Designing a minibinder for a bacterial Nudix hydrolase domain-containing protein

The target is a bacterial Nudix hydrolase domain-containing protein.

Target sequence: MVAWRYRAAGRAMRLYARIVRPRTFGVRALVLDPAGRVALVRHHYIDGWYLPGGGVDRGESADAAIRRELIEEVGLRAVTIAGLLGVYHNRGEAKDDHVVVYRCVVDDPAALRAADRREIAEAGWFALDALPDGTSPATRRRIDEHRAGAYGIGRW

Starting binder sequence: SELFREIRRTARRALRKEKDPIGKRFLRHILEERDEEDLEEFIEYFDAEDLKIMYRTFEYDRDVRKLAVLLLEFAERVEEKRRRRR

A model of the two together, with the target as the first chain:
Amino acid sequence: MVAWRYRAAGRAMRLYARIVRPRTFGVRALVLDPAGRVALVRHHYIDGWYLPGGGVDRGESADAAIRRELIEEVGLRAVTIAGLLGVYHNRGEAKDDHVVVYRCVVDDPAALRAADRREIAEAGWFALDALPDGTSPATRRRIDEHRAGAYGIGRW
Amino acid sequence: SELFREIRRTARRALRKEKDPIGKRFLRHILEERDEEDLEEFIEYFDAEDLKIMYRTFEYDRDVRKLAVLLLEFAERVEEKRRRRR
């Protein structure tokens, strides 16, 4: 009988998910097509639209990580990193993340797709003044900063 | 199944990097389930909402994020198997 072990594991998972505050480093991209639209993604398990991105592997540079993530999540291979939008700290909801956002451009917007079928439910191009309902507040702030020509420093 | 093997590989990668005692305990529990059928019984003790919280909390930890998604997928398959037997 292993029920006590399974109950202990359930408690450990709950604590890990809700109480443990990982300190992580992530990257995201504000990717623009020639029409000035931005690429956003929806995930299967989280509500809302977000900038594509993810974690940085050990031994991997942030710029290499964002290129890898753009391929893996949305299938964009020929992306030019045009600059840095900002560096941010997210302390909300059991998080202690540092996030770098790159400003990127792509020539072929037709390549965009939900390339990681396990995690990504939908990917799309959106006009900066017509973002979809449910676009995360942090995503809107990054887009606002881009439109203003501002550099991002501080909170996510 | 391939999903089961991927869960084990991903949990091993996450455990090698994990520094928090609670995280280590959780990951070790997963790896103690060497047979897929044992993991099927084990997954019933995980709340899907807590797995989604783990996915969001660890969004920039590639191994833990992947593990959360794999466990969610595994739980869905177990639930579907039960419905088909009924």
């Amino acid at each position: 009988m292993v029920a006590w072990r399974y109950r202990a594991a359930g408690r450990a998972m709950r604590l890990y998910a809700r109480i443990v505050r990982p300190r992580t480093f992530g990257v995201r991209a504000l990717v623009l097509d020639p029409a000035g639209r931005v690429a956003l993604v929806r995930h299967h398990y989280i509500d809302g639209w977000y900038l594509p991105g993810g974690g940085v592997d050990r031994g991997e540079s942030a710029d290499a990580a964002i290129r890898r993530e753009l391929i893996e999540e949305v299938g964009l291979r020929a992306v030019t990193i045009a600059g840095l939008l900002g560096v941010y700290h997210n302390r909300g909801e059991a998080k202690d993340d540092h996030v770098v956002v790159y400003r990127c451009v792509v020539d072929d917007p037709a390549a965009l797709r939900a390339a990681d079928r396990r995690e990504i439910a939908e990917a799309g191009w959106f006009a900066l003044d017509a973002l979809p309902d449910g676009t995360s507040p942090a995503t809107r702030r990054r887009i606002d900063e881009h439109r203003a020509g501002a550099y991002g420093i501080g909170r996510w | 199944s391939e999903l089961f093997r991927e869960i084990r590989r991903t949990a091993r990668r996450a455990l090698r990097k994990e520094k928090d005692p609670i995280g280590k305990r959780f990951l070790r529990h997963i790896l103690e389930e060497r047979d897929e059928e044992d993991l099927e019984e084990f997954i019933e003790y995980f709340d899907a909402e807590d797995l989604k919280i783990m996915y969001r909390t660890f969004e920039y930890d590639r191994d833990v994020r992947k593990l959360a998604v794999l466990l969610l997928e595994f739980a869905e398959r177990v639930e579907e198997k039960r419905r088909r037997r009924r």

All structures and binding effects here are model predictions, and experiments might show something different.

Our first candidate makes the mutation Leu27Phe in the binder's second helix, and the predicted effect is neutral. Leucine has no steady contact with the target, while phenylalanine reaches the target's Tyr16. The added aromatic contact brings no clear benefit, so the starting sequence remains our working design.

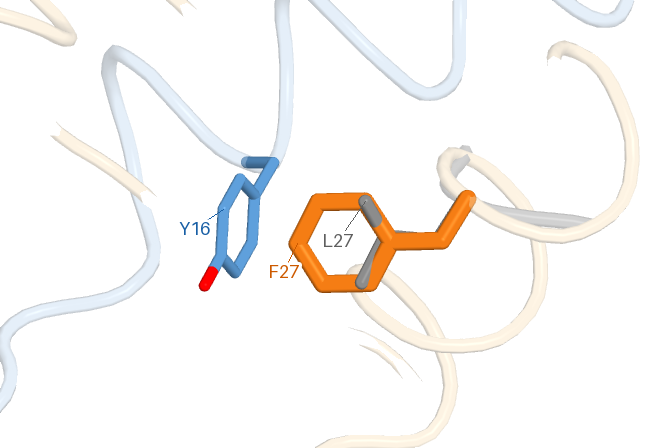
Leu27Phe is shown with the old side chain in gray, the new one in orange and the target's Tyr16 in blue. Here and below, any dashes link polar atoms that lie close in one sampled model; the description keeps to bonds found in a majority of the models.

Along the same helix, His29Met also has a neutral predicted effect. Histidine rests against the target's Ala9, and methionine covers Ala8 as well. Meanwhile, the binder's Ile22 and Arg25 lose contact with the target's Ala12, so gains and losses may cancel. We keep histidine.

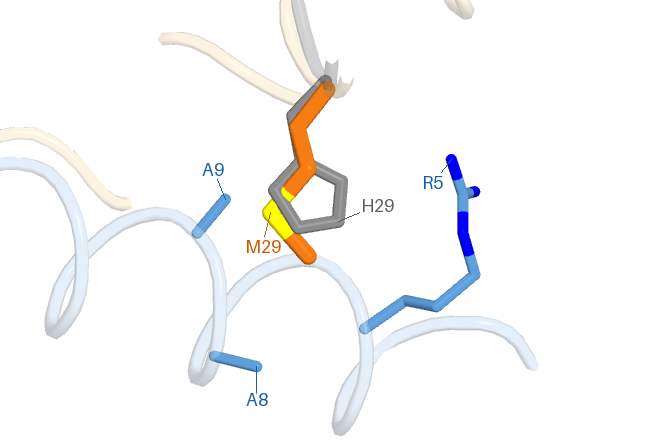
His29Met appears beside the target's Arg5, Ala8 and Ala9.

Now we pair Gly23Tyr, in the second helix, with Phe46Ser, in the loop after the third. The predicted effect is strongly negative. Where glycine only grazes the target's Tyr16, tyrosine presses against both it and Met13. Serine, however, gives up phenylalanine's hold on the target's Ala9, Gly10 and Met13. Crowding at one position or lost hydrophobic cover at the other could be responsible, and we take neither mutation.

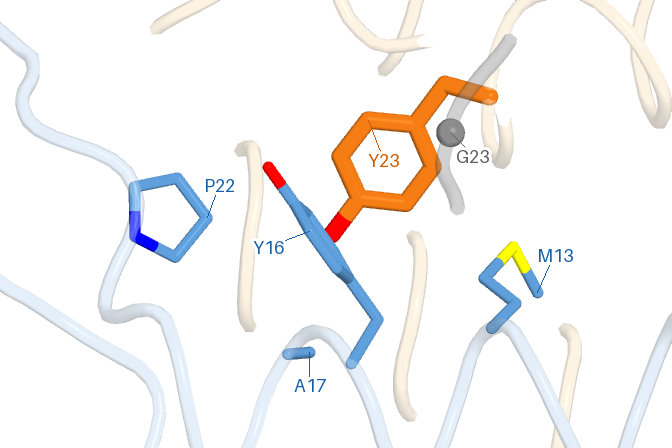
Gly23Tyr is drawn with the target's Met13, Tyr16, Ala17 and Pro22.

For two loop mutations together, Glu33Trp and Asp61Asn, the predicted effect is negative. Tryptophan trades a salt bridge to the target's Arg5 for packing against Tyr6 and Ala9, and the binder's Glu32 loses its own bridge to that arginine. The binder's Phe46 also loses some packing, while position 61 gives up only a faint touch on the target's Thr24. Leaving Arg5 without its acidic partners is a plausible cost, though the pair cannot prove it. The working design stands.

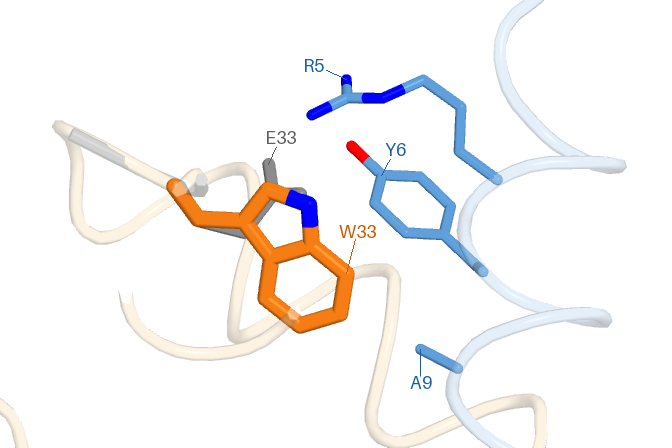
Glu33Trp is seen with the target's Arg5, Tyr6 and Ala9.

The next candidate combines Asp20Ser, in the loop before the second helix, with Thr57Arg, in the fourth helix. Here the predicted effect is positive. Serine touches the target's Val20, as aspartate does. At binder position 57, threonine hydrogen-bonds to the backbone of the target's Ala17; arginine keeps that bond, adds others to the backbone of Val20, Glu93 and Ala94, and lies against Pro22 and Lys95. A long side chain tipped with hydrogen-bond donors suits exposed backbone carbonyls, which may explain the gain, although the mutations are not tested separately. Both enter the working design.

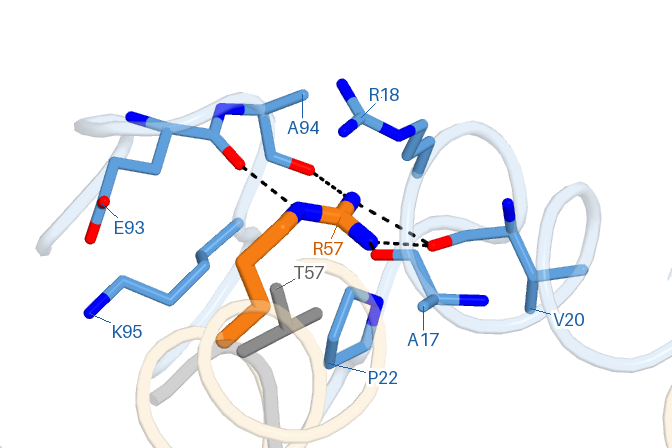
Thr57Arg is shown among the target's Ala17, Arg18, Val20, Pro22, Glu93, Ala94 and Lys95.

Asp50Tyr in the fourth helix, together with Tyr60Arg in the following loop, has a strongly negative predicted effect. The binder can no longer be placed reliably on the target, so we can reason only from the old contacts. Its Asp50 forms salt bridges with the target's Arg14 and Arg18, and its Tyr60 hydrogen-bonds to the target's Arg28. Removing an acid and adding a positive charge near these arginines could each be harmful. We discard both.

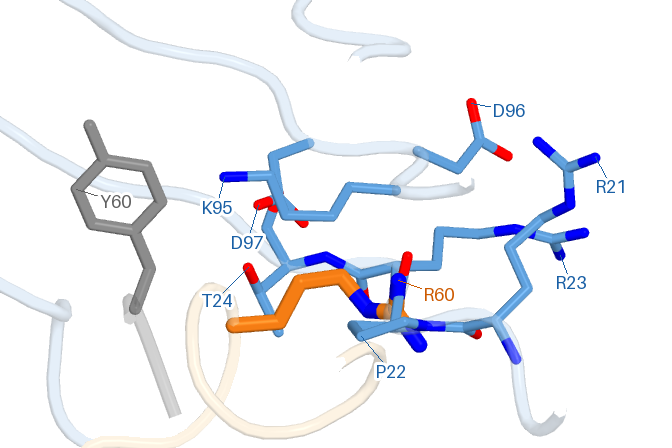
Tyr60Arg is laid onto the earlier design's pose, with the target's Arg21, Pro22, Arg23, Thr24, Lys95, Asp96 and Asp97.

We turn to Asp47Val, in the loop before the fourth helix, and Met54Arg, within that helix. The predicted effect is again strongly negative, and no dependable bound arrangement emerges. In the working design, Asp47 merely brushes the target's Met13 and Arg14, whereas Met54 sits against the target's Tyr16 and Ala17. Forcing a charge onto that hydrophobic surface is a likely problem, but the valine may contribute too. Neither is kept.

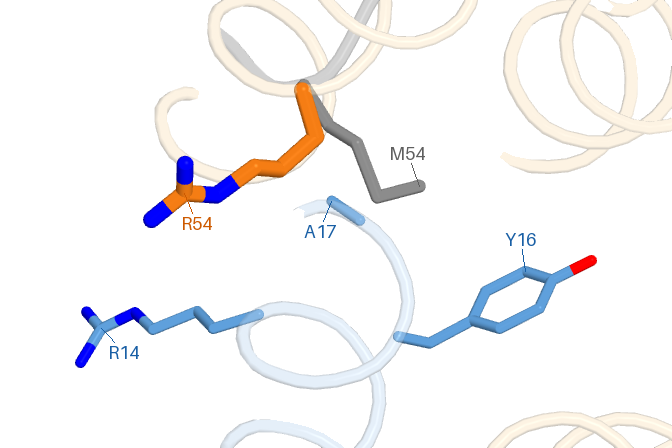
Met54Arg appears with the target's Arg14, Tyr16 and Ala17.

What about Tyr60Asp on its own? Its predicted effect is neutral. Tyrosine spreads across the target's strands, including Phe25, Gly26, Gly54, Gly55 and Val99. Aspartate keeps the packing on Gly26 and Gly55 and forms a salt bridge with the target's Arg28, though it also sits near the like-charged Asp97. The bridge may make up for the lost ring. Tyrosine stays in the working design.

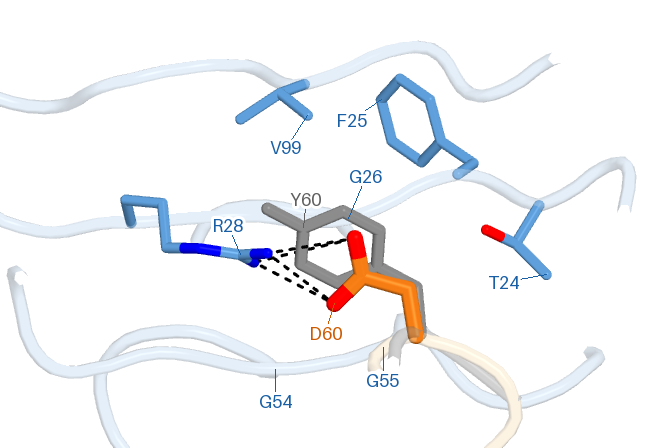
Tyr60Asp is drawn with the target's Thr24, Phe25, Gly26, Arg28, Gly54, Gly55 and Val99.

Pairing Asp38Asn in the third helix with the loop mutation Asp61Asn gives a positive predicted effect. Before and after, these positions only skim the target's Tyr6 and Thr24, respectively, and some contacts elsewhere disappear, so the contacts do not explain the gain. Each mutation removes a negative charge while preserving size, but we cannot say which matters. We carry both forward.

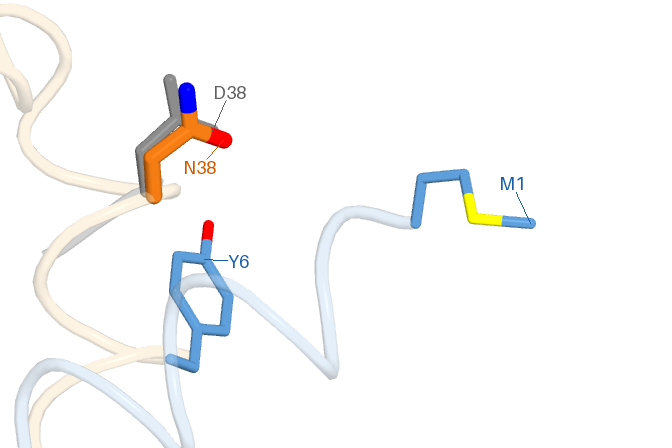
Asp38Asn is shown with the target's Met1 and Tyr6.

In the fifth helix, Lys66Arg is neutral in its predicted effect. Lysine makes no lasting contact, and arginine comes near the target's Arg118, another positive charge. A new hydrogen bond from the binder's Arg65 to the target's His43 may offset any repulsion. We stay with lysine.

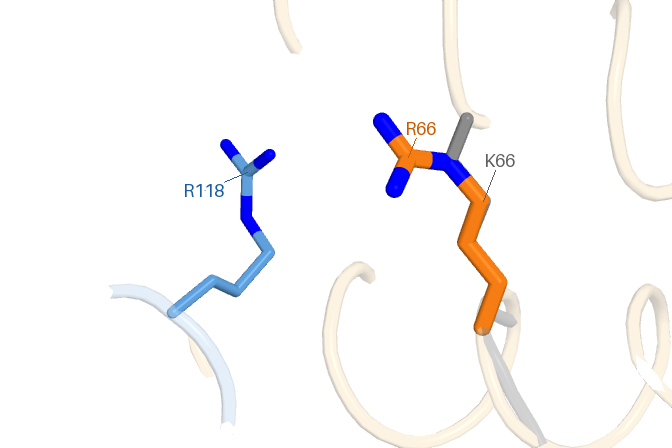
Lys66Arg appears alongside the target's Arg118.

Back in the fourth helix, we try Ile53Leu, with essentially no predicted effect. Isoleucine touches the target's Ala17 and Arg18, and leucine retains only Arg18. This position seems to tolerate a differently branched hydrophobic side chain. The working design is unchanged.

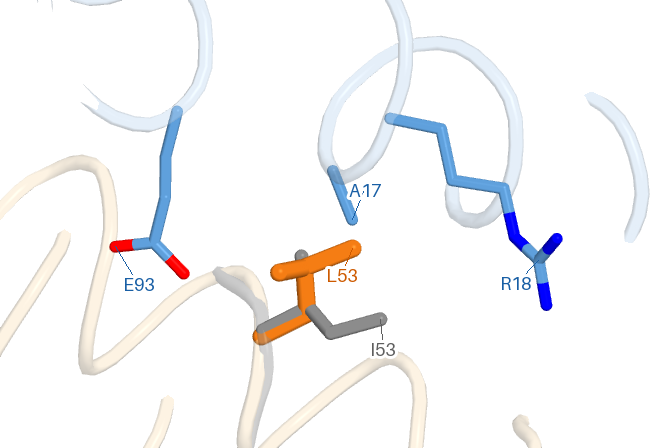
Ile53Leu is seen with the target's Ala17, Arg18 and Glu93.

With the loop mutation Phe46Val, the predicted effect is neutral. Valine loses the target's Ala9 and Gly10 but holds on to Met13, while the binder's His29 and Asn38 pick up contacts with the target's Tyr6. The earlier serine lost Met13 as well, so a smaller hydrophobic residue may suffice if it still reaches that methionine. We retain phenylalanine.

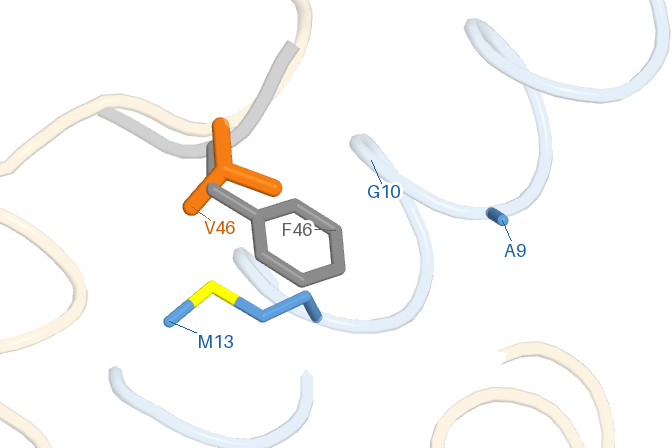
Phe46Val is drawn beside the target's Ala9, Gly10 and Met13.

Next comes Met54Val in the fourth helix, and its predicted effect is negative. Valine touches the same target residues as methionine, Tyr16 and Ala17. Nearby, though, the binder's Ile53 and Arg57 lose their packing against the target's Arg18 and Glu93, respectively. A short, beta-branched side chain may fill the space less well, and it is generally less suited to a helix. Methionine stays.

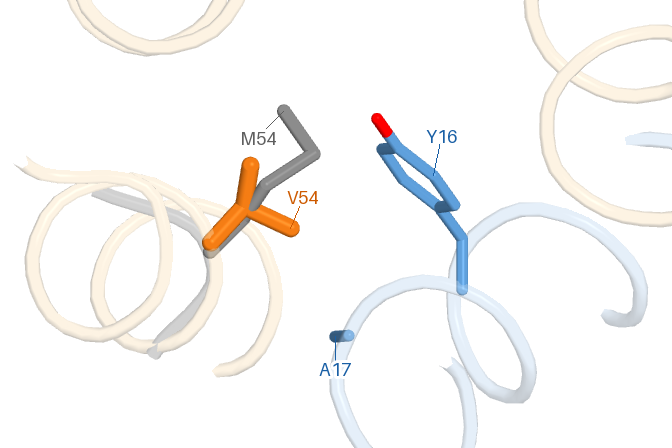
Met54Val is shown with the target's Tyr16 and Ala17.

Lys52Arg, in the same helix, has no appreciable predicted effect. Lysine lies against the target's Tyr45, whereas arginine hardly reaches it. The binder's Tyr55, Val69 and Leu72 also cover that ring, which may be why the loss costs so little. We leave lysine in place.

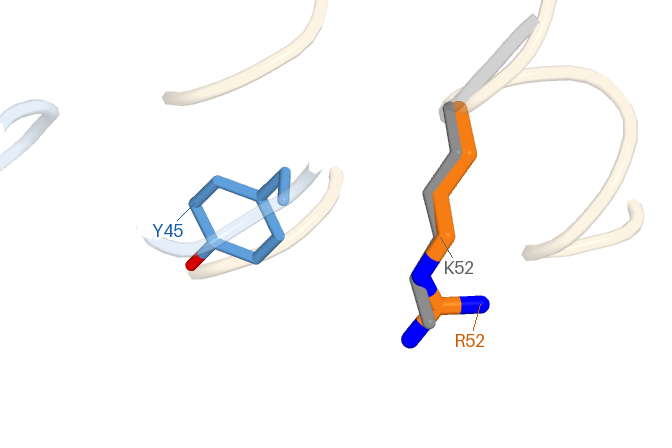
Lys52Arg appears next to the target's Tyr45.

Returning to binder position 54 with Met54Trp, we find a strongly negative predicted effect. Tryptophan keeps the target's Tyr16 and Ala17 and adds Met13. But the binder's Leu51 loses that same Met13, and its Phe46 and Arg57 lose the target's Ala9 and Pro22, respectively. The bulky ring appears to gain its contact by disturbing its neighbors, and we set it aside.

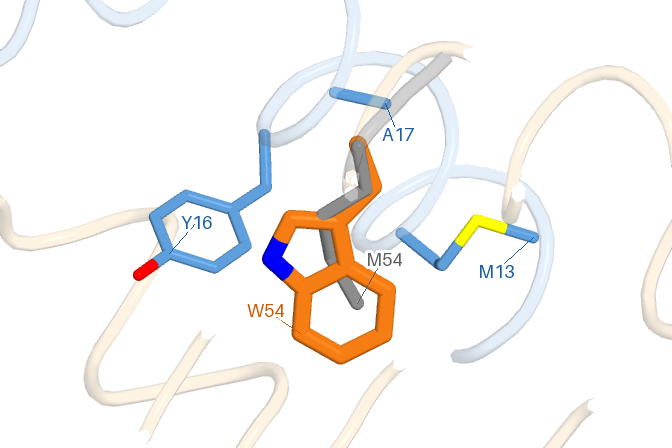
Met54Trp is drawn with the target's Met13, Tyr16 and Ala17.

Another candidate joins His29Met in the second helix with the loop mutation Phe46Leu, for a neutral predicted effect. Methionine again covers the target's Ala8 and Ala9, and leucine, like valine, keeps only the target's Met13. This fits the idea that binder position 46 accepts several hydrophobic shapes. Neither mutation is adopted.

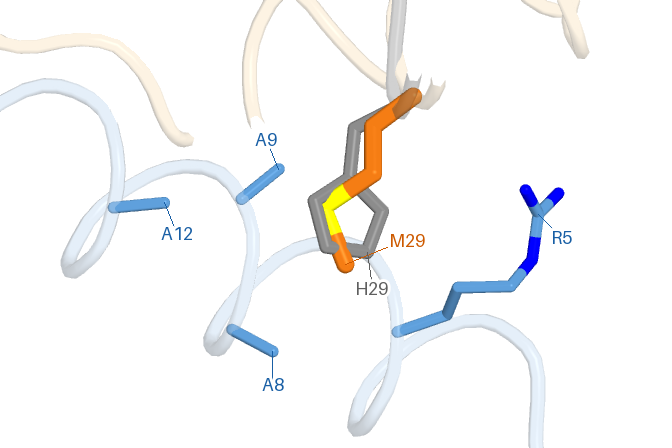
His29Met is seen with the target's Arg5, Ala8, Ala9 and Ala12.

In the third helix we make Phe42Met, and the predicted effect is positive. Both side chains rest on the target's Tyr6 and Ala9, and the binder's His29 now also reaches the target's Ala8. Flexible methionine may let the helices settle together more comfortably, though the contacts alone say little about why. It joins the working design.

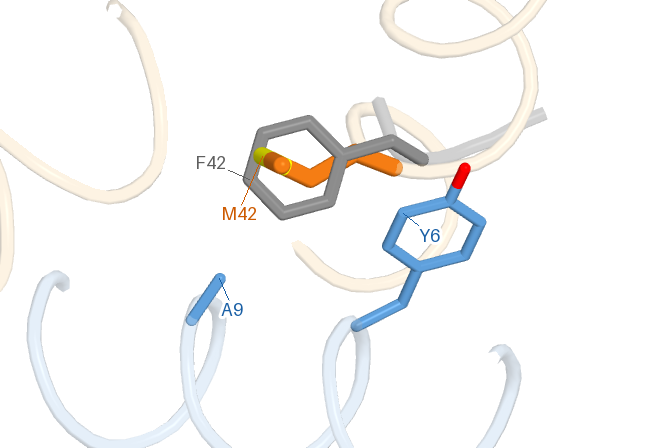
Phe42Met is shown beside the target's Tyr6 and Ala9.

That candidate is the best design overall. It carries Asp20Ser, Asp38Asn, Phe42Met, Thr57Arg and Asp61Asn, and their combined predicted effect relative to the start is strongly positive, with a confidently modelled interface.

Final binder sequence: SELFREIRRTARRALRKEKSPIGKRFLRHILEERDEENLEEMIEYFDAEDLKIMYRRFEYNRDVRKLAVLLLEFAERVEEKRRRRR

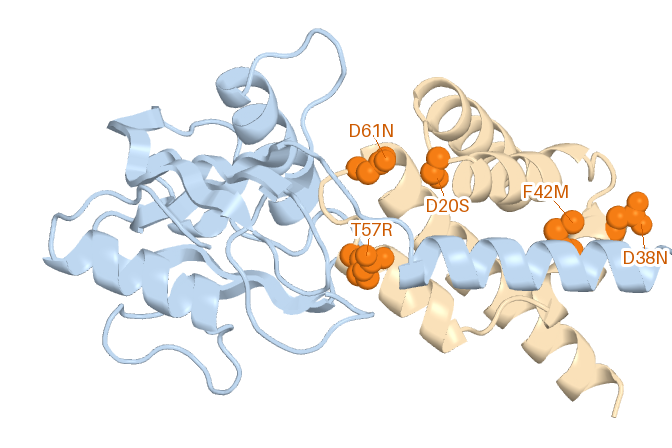
The whole final complex shows the target in pale blue and the binder in pale orange, with side chains that differ from the start as orange spheres.

So what does this target want from a binder? The predictions favor well-fitted hydrophobic cover along its N-terminal helix, from Tyr6 to Ala17, supplied by the binder's Ile22, Phe26, Met42, Phe46, Leu51 and Met54. Binder position 54 looks especially demanding, with methionine preferred over both smaller valine and larger tryptophan. Position 42 favors methionine over phenylalanine, while position 46 accepts phenylalanine, valine or leucine, all of which reach the target's Met13.

Around that core, the favored design places its Glu33 and Asp50 opposite the arginines of the target's helix, and its Arg57 bonds to the target's backbone at Ala17, Val20 and Glu93. That arginine is favored in company with the binder's Ser20, and asparagines at 38 and 61 are favored as a pair. Binder position 60 can be tyrosine or aspartate, either of which partners the target's Arg28. The binder's Tyr55, Glu59, Arg62 and Glu73 add further polar contacts, though their importance is untested.

The predictions argue against changing the size of the side chain at binder position 54. Less certainly, because the evidence comes from paired mutations, they also discourage a charge there, bulk at 23, a small polar residue at 46, arginine at 60, and removing the acids that face the arginines of the target's N-terminal helix.